# Nanobody variants against small nuclear ribonucleoprotein G

The target is small nuclear ribonucleoprotein G.

Target sequence: MSKVSAPELKKYMDKLLVVNVQGGRKVSGYLRGYDIFLNLVLDDAREENQVDKTPCGTVVIRGNSVTSMELTASR

Starting nanobody, numbered sequentially along the chain: EVQLVESGGGLVKPGGSLRLSCAASGFTFSSNTMAWFRQAPGKEREFVSAIRDSGRTEYADSVKGRFTISRDNAKNSLYLQMNSLRAEDTAVYYCAATEFFLEGLRPPKFYQYWGQGTLVTVSS

The predicted pose of the binder on its target:
């Protein structure tokens, strides 16, 4: 599935996600919220492409930038 | 562009009452979750109460039964009626808002917009 829908986002609330973003970037974090444009609020976020996985804190990912997302059990 | 402006703070004796107001502009008020937080000197900002766009409310245990949150969507205004005030209620009270649907409303880091605060002092 290449696009995320609102019903799928509700199922993912408070789950740890890996979000693939345009440009080959990966961000992981816990889904804490979303808006009507399907922008995502992630908590304890990390950019998975970084050597230093120290947190990015709370981030907003633009819905239009998301290419895919997956649940994960751990980091 | 989004503005939240609190008013109604002041000095009140223990056992007294006070009503705070927050005027909001720059967003669609009726679609947002609104909240009150407070911060006493030297302490972290703490959750007081929230009201969702649906009208559902949540209260910190320390204020349940004494404080009432409400909103008036026609006036783009948020209110906090504070009764039976105690010295430990002394703090700067902040209006906060978010356009996101959030499952948990208590962490301040999830709120997008904040007012400048209004001081409430409860003292003899």
């Amino acid at each position: 599935m290449s696009k995320v829908s609102a019903p799928e986002l509700k199922k993912y609330m408070d789950k740890l996600l890996v979000v693939n973003v345009q440009g080959g970037r990966k961000v992981s974090g816990y889904l804490r919220g979303y808006d009507i444009f399907l922008n995502l609020v992630l908590d304890d976020a990390r950019e998975e492409n970084q050597v230093d996985k120290t947190p990015c804190g709370t981030v907003v990912i633009r819905g239009n930038s998301v290419t895919s997302m997956e649940l994960t059990a751990s980091r | 562009e989004v503005q939240l402006v609190e008013s109604g703070g002041g000095l009140v004796k223990p056992g007294g009452s006070l009503r705070l107001s927050c005027a909001a502009s720059g967003f669609t008020f009726s679609s947002n979750t609104m909240a009150w937080f407070r911060q006493a000197p030297g302490k972290e900002r703490e959750f007081v109460s929230a009201i969702r766009d649906s009208g559902r409310t949540e209260y910190a245990d320390s204020v349940k039964g004494r404080f009432t949150i409400s909103r008036d969507n026609a006036k783009n205004s948020l209110y906090l009626q504070m009764n039976s005030l105690r010295a430990e209620d002394t703090a700067v009270y902040y209006c906060a808002a978010t356009e996101f649907f959030l499952e948990g409303l208590r962490p301040p880091k999830f709120y997008q917009y904040w007012g400048q605060g209004t001081l409430v002092t409860v003292s003899s």

All structures and binding effects here are computed from modelled interfaces, not measured.

## Round 1: Phe101Ser

The starting nanobody has no reliable pose on the target, so its contacts are unknown. What happens when Phe101, in its CDR3 loop, becomes serine?

Prediction: The change is predicted to diminish binding, and the start remains the current lead. The pose is still uncertain, but losing the ring may remove useful nonpolar surface.

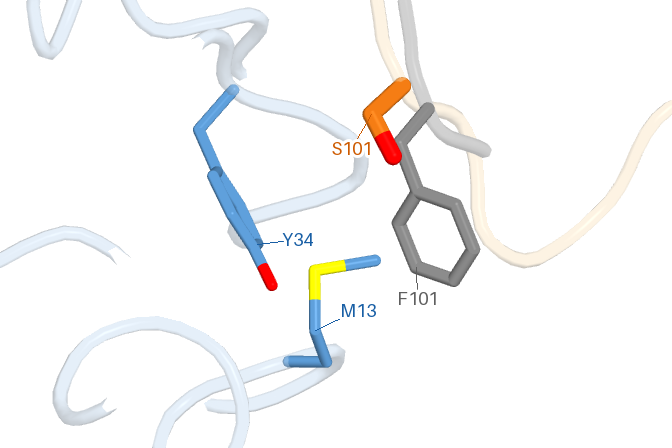
Phe101Ser near target Met13 and Tyr34, with the old side chain gray, the new one orange and target residues blue. Only one of the repeated predictions is pictured each time, with dashes for its possible hydrogen bonds; only those that persist from model to model count as bonds in the text.

## Round 2: Phe29Gly, Phe100Tyr and Tyr111Phe

Binder Phe29 lies in CDR1, and Phe100 and Tyr111 in CDR3, all without known contacts. What follows from removing the first ring, adding a hydroxyl to the second and taking one from the third?

Prediction: Together they are expected to diminish binding. No dependable pose explains why, though glycine could loosen CDR1.

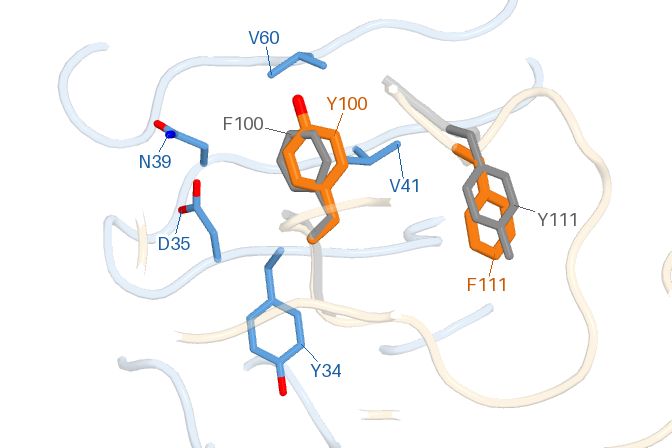
Phe100Tyr and Tyr111Phe with target Tyr34, Asp35, Asn39, Val41 and Val60.

## Round 3: Phe100Tyr

What does the extra hydroxyl at binder position 100 do alone?

Prediction: Binding is predicted to stay about the same, and the current lead stands. The pose remains unresolved, but the result suggests that the previous loss involves Phe29Gly, Tyr111Phe or both.

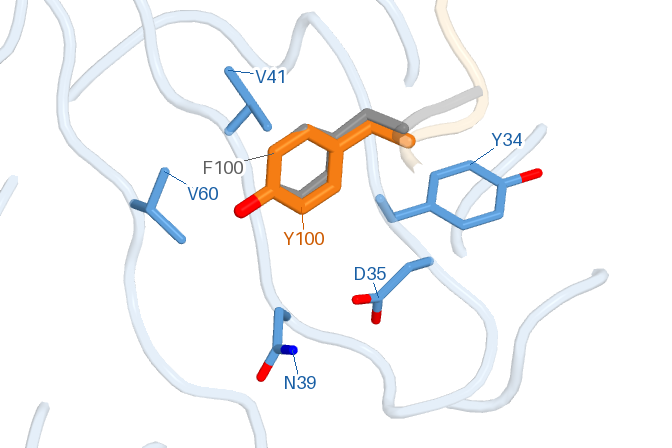
Phe100Tyr with target Tyr34, Asp35, Asn39, Val41 and Val60.

## Round 4: Phe100Lys, Lys109Arg and Phe110Asp

Two CDR3 rings with no established partners become charged, and a lysine becomes arginine. How does the nanobody fare?

Prediction: This set is predicted to diminish binding and yields no trustworthy pose. Charged groups are costlier to bury than rings, which may contribute.

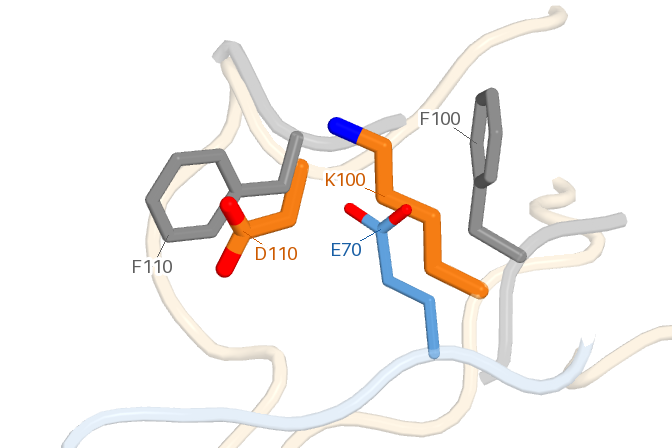
Phe100Lys and Phe110Asp with target Glu70, the old binder laid onto the new pose.

## Round 5: Leu102Asp

What if CDR3 Leu102, also without assigned contacts, trades its hydrocarbon side chain for a short acidic one?

Prediction: Aspartate is predicted to diminish binding. The position may tolerate negative charge poorly, although there is no settled pose to check this against.

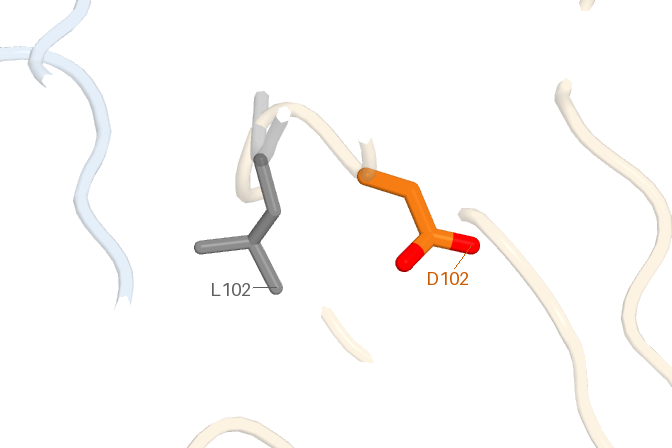
Leu102Asp, the old binder laid onto the new pose, with no target residue close enough to draw.

## Round 6: Phe110Trp

How does the design respond when CDR3 Phe110, its partners undetermined, stays aromatic but grows?

Prediction: The larger ring is expected to diminish binding. Tryptophan may be too bulky here, but the placement is too uncertain to show it.

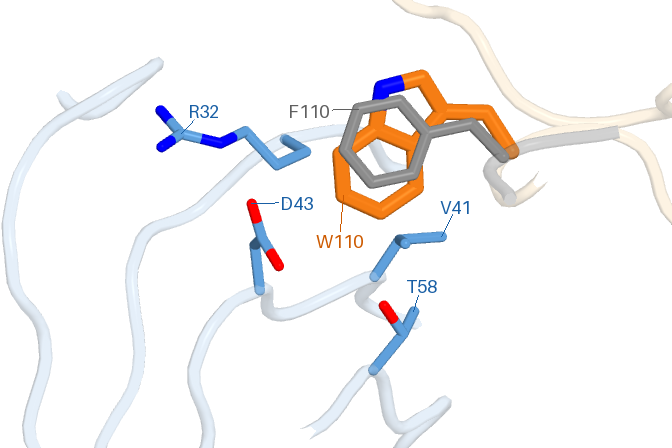
Phe110Trp with target Arg32, Val41, Asp43 and Thr58.

## Round 7: Phe100Val, Leu102Ile and Phe110Asn

Still on the starting design, CDR3 receives two beta-branched residues and a polar amide. What is the effect?

Prediction: The trio is predicted to diminish binding, again without a clear pose. Losing two rings is a plausible cause, though no single change can be blamed.

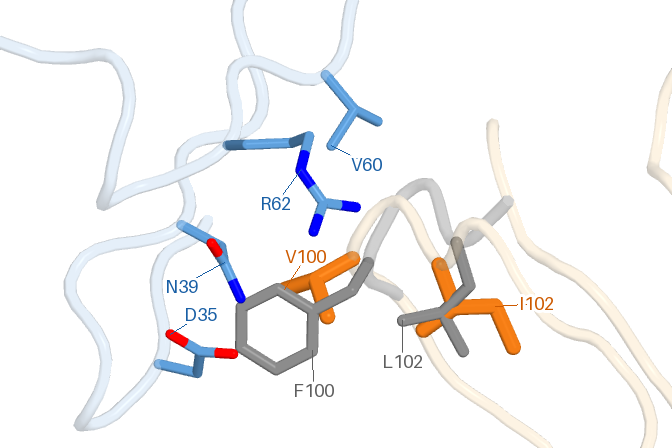
Phe100Val and Leu102Ile with target Asp35, Asn39, Val60 and Arg62, the old binder laid onto the new pose.

## Round 8: Glu99Ser

Binder Glu99 sits early in CDR3, with no contacts that can be trusted. What happens when it becomes a small, neutral serine?

Prediction: Glu99Ser is predicted to boost binding, and this variant becomes the current lead. A credible pose emerges in which Ser99 just grazes target Asp35. With so little contact, the gain probably comes from removing a longer acidic side chain that would repel or crowd that aspartate.

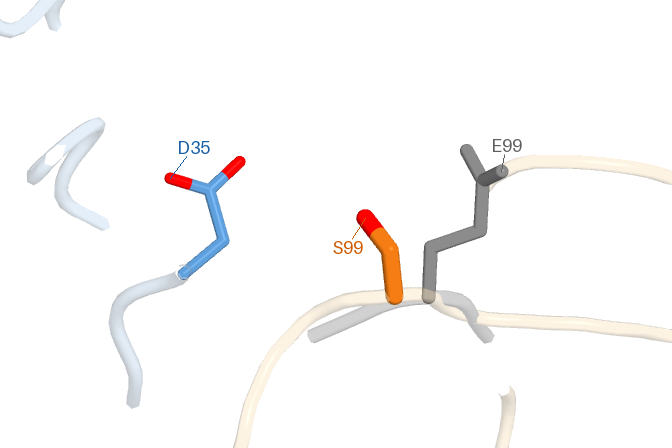
Glu99Ser with target Asp35.

## Round 9: Phe100Val, Phe101Met and Glu103Arg

In the current lead, Phe100 rests against target Tyr34, Asp35, Asn39, Val41 and Val60. Binder Phe101 lies on target Met13 and Tyr34, sharing a backbone hydrogen bond with the latter. Binder Glu103 touches target Met13, close to the similarly charged Asp14. What does replacing all three do?

Prediction: The combination is predicted to diminish binding sharply and is dropped. The defined pose disappears. Arginine should suit an acidic neighbor, so the missing rings are the likelier cause.

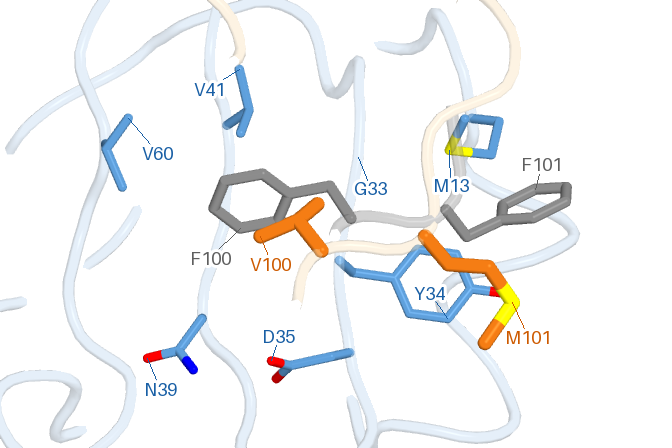
Phe100Val and Phe101Met with target residues including Met13, Tyr34, Val41 and Val60.

## Round 10: Phe101Met and Leu102Phe

Binder Phe101 engages target Met13 and Tyr34, while binder Leu102 only brushes target Arg32 and Gly33. What if the ring effectively moves one position along CDR3?

Prediction: These changes are expected to diminish binding greatly, and the nanobody can no longer be placed reliably. Flexible methionine may be a poor substitute for a flat ring, or position 102 may lack room for one.

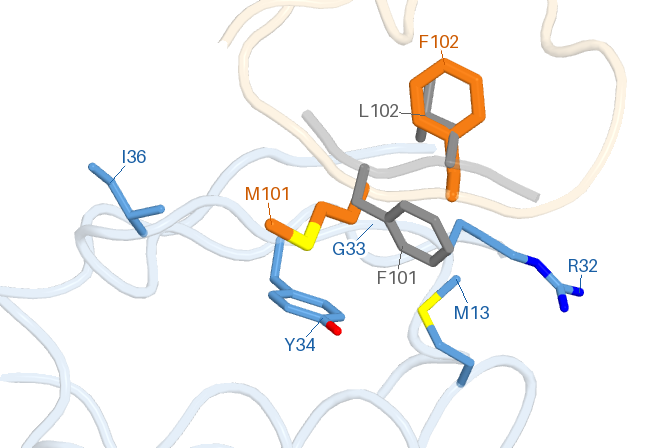
Phe101Met and Leu102Phe with target Met13, Arg32, Gly33, Tyr34 and Ile36.

## Round 11: Ser99Tyr and Leu102Trp

Binder Ser99 lightly touches target Asp35, and binder Leu102 skims target Arg32 and Gly33. How do large aromatics fare at these positions?

Prediction: They are predicted to diminish binding severely, leaving no convincing pose. Light contact need not mean spare room, and either ring could crowd the target or distort CDR3.

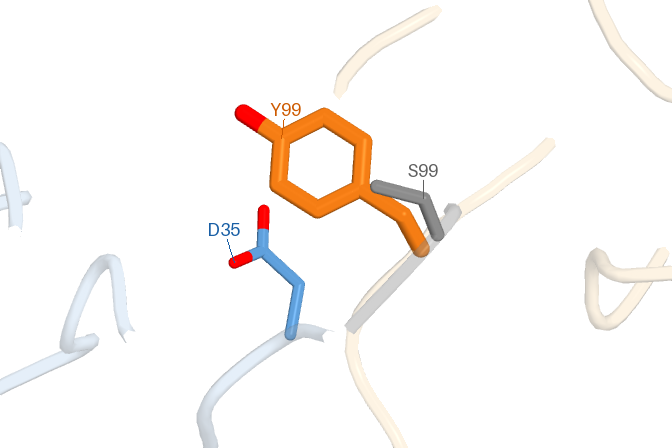
Ser99Tyr with target Asp35, the variant laid onto the earlier design's pose.

## Round 12: Gly104Asn

Gly104 in CDR3 makes no consistent contact with the target. What does asparagine do here?

Prediction: It is predicted to boost binding, and joins Glu99Ser in the current lead. Asn104 has no lasting contact either, so contacts do not explain the gain. Replacing flexible glycine might steady the loop.

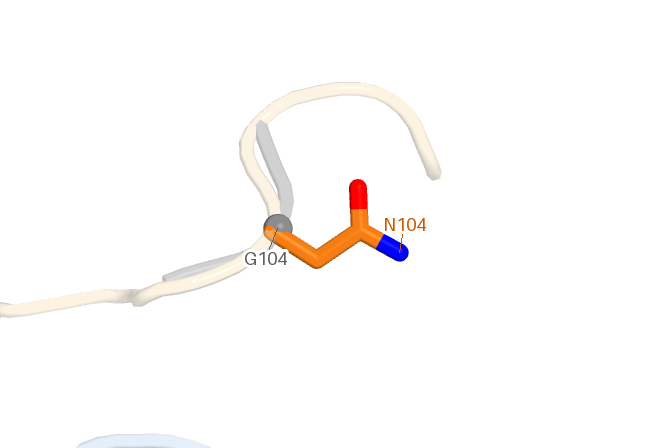
Gly104Asn, with no target residue close enough to draw.

## Round 13: Leu102Asp and Phe110Met

Binder Leu102 sits at the edge of target Arg32 and Gly33, while binder Phe110 lies across target Arg32, Val41, Asp43 and Thr58. What comes of substituting an acid and a flexible thioether?

Prediction: The pair is predicted to diminish binding greatly, and the pose becomes uncertain. Both may contribute: Leu102Asp is unfavorable alone in round 5, and methionine may cover this strand surface less well than a ring.

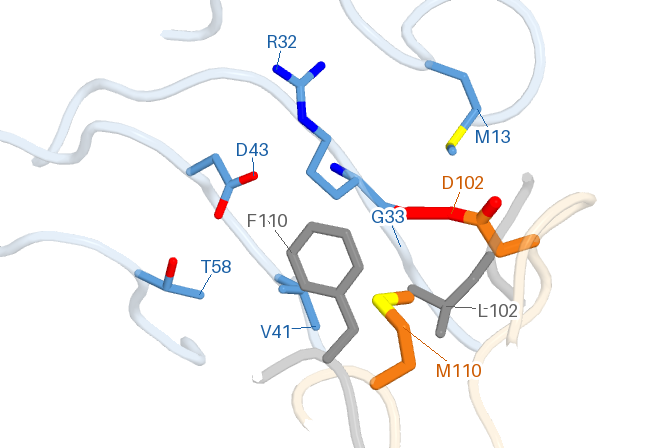
Phe110Met and Leu102Asp with target Met13, Arg32, Gly33, Val41, Asp43 and Thr58.

## Round 14: Phe100Trp

Binder Phe100 occupies the patch formed by target Tyr34, Asp35, Asn39, Val41 and Val60. What happens with a bigger ring?

Prediction: Tryptophan is expected to diminish binding, so phenylalanine stays. Trp100 reaches the same residues, but binder Phe101 loses target Met13 and binder Phe110 loses target Thr58. The added bulk seems to shift the rest of the loop out of place.

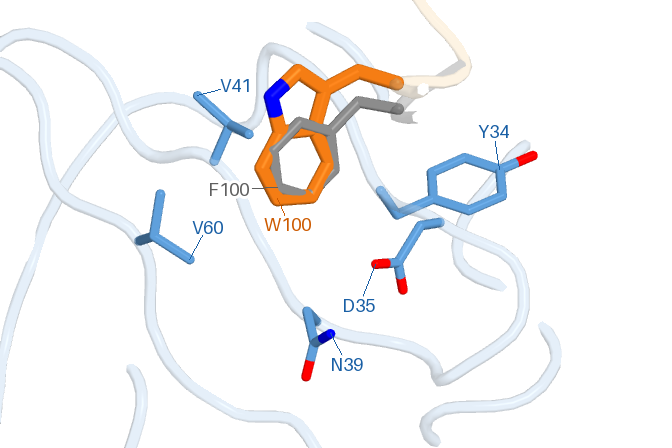
Phe100Trp with target Tyr34, Asp35, Asn39, Val41 and Val60.

## Round 15: Arg56Ser, Phe101Trp and Glu103Arg

Arg56 in CDR2 has no stable partner on the target. Binder Phe101 meets target Met13 and Tyr34, and binder Glu103 also leans on that methionine. How does changing all three play out?

Prediction: The set is predicted to boost binding, and all three enter the current lead. Ser56 has no stable partner either, and Trp101 preserves the packing and the backbone hydrogen bond to target Tyr34. Arg103 keeps target Met13 and adds a salt bridge to target Asp14. That charge reversal is an appealing explanation, but it is not tested alone.

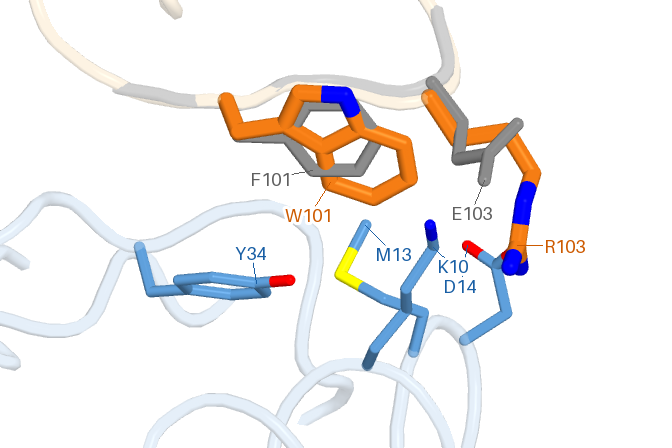
Phe101Trp and Glu103Arg with target Lys10, Met13, Asp14 and Tyr34.

## Round 16: Trp101Phe and Arg103Asn

Binder Trp101 covers target Met13 and Tyr34, while binder Arg103 touches Met13 and pairs with target Asp14. What if phenylalanine returns and a neutral amide replaces the arginine?

Prediction: These changes are predicted to boost binding, and both pass into the current lead. Phe101 retains the packing and backbone bond, while Asn103 rests on target Met13 and hydrogen-bonds to Asp14. A salt bridge is apparently unnecessary. The smaller side chains may fit more comfortably, though their contributions cannot be separated.

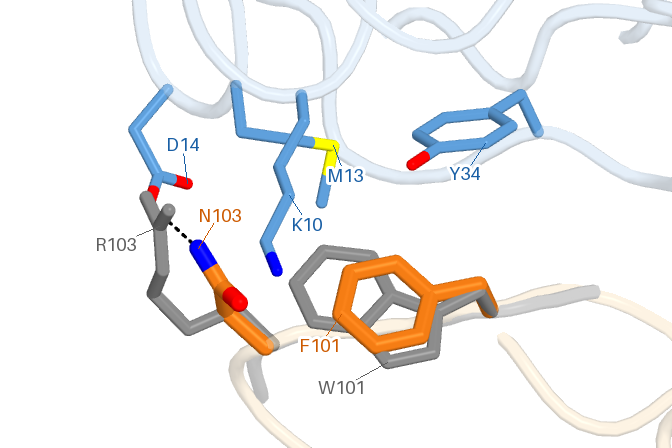
Trp101Phe and Arg103Asn with target Lys10, Met13, Asp14 and Tyr34.

## Round 17: Phe101Tyr

Binder Phe101 sits against target Met13 and Tyr34, its backbone bonded to that of Tyr34. What does adding a hydroxyl do?

Prediction: Computed binding is essentially unchanged, and the current lead keeps phenylalanine. Tyr101 makes the same contacts, suggesting that the ring does the work and the hydroxyl is merely tolerated.

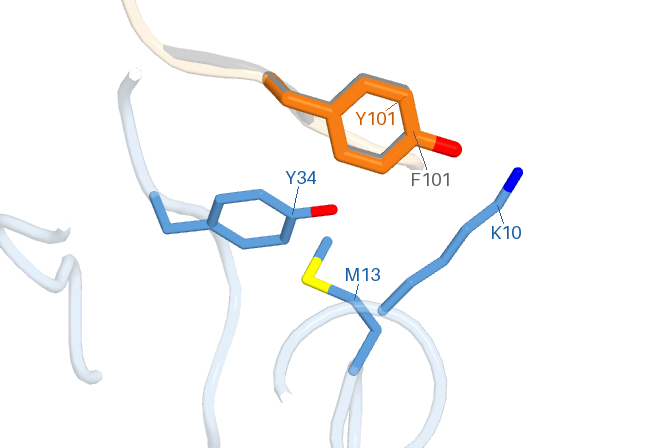
Phe101Tyr with target Lys10, Met13 and Tyr34.

## The design with Arg56Ser, Glu99Ser, Glu103Asn and Gly104Asn

The best design overall comes from round 16: EVQLVESGGGLVKPGGSLRLSCAASGFTFSSNTMAWFRQAPGKEREFVSAIRDSGSTEYADSVKGRFTISRDNAKNSLYLQMNSLRAEDTAVYYCAATSFFLNNLRPPKFYQYWGQGTLVTVSS

Together, its changes are predicted to boost binding greatly over the start, and its interface is modelled with moderate confidence.

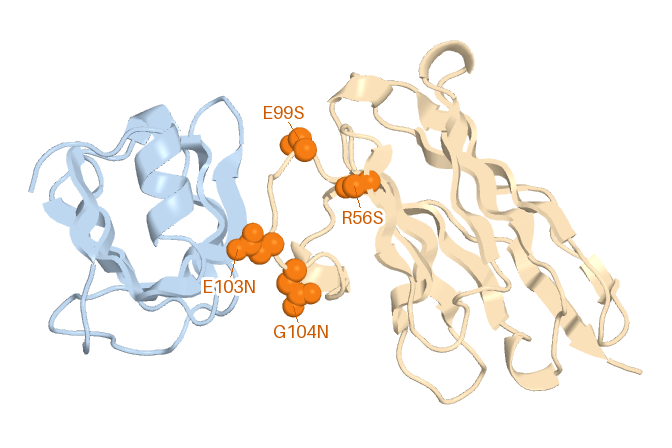
The whole final complex, with the target pale blue, the binder pale orange and side chains that differ from the start as orange spheres.

## What this target wants from a binder

The predictions favor an interface carried by CDR3, with phenylalanines at 100, 101 and 110. Binder Phe100 covers the target's strand residues Tyr34, Asp35, Asn39, Val41 and Val60, and binder Phe110 covers the adjoining Arg32, Val41, Asp43 and Thr58. Position 101 appears to need an aromatic ring against target Met13 and Tyr34, where tyrosine does about as well as phenylalanine.

Around these rings, the models favor side chains compatible with the target's aspartates. Small, neutral Ser99 sits beside target Asp35, Asn103 hydrogen-bonds to target Asp14, and Lys109 forms a salt bridge with target Asp43. Asparagine is also preferred to glycine at binder position 104, despite making no consistent contact.

The predictions argue against acidic residues at binder positions 99 and 102, tryptophan at 100 or 110, and serine at 101. Nonaromatic residues at 100 or 110 and bulky rings at 99 or 102 also look best avoided, although that evidence comes only from combined changes.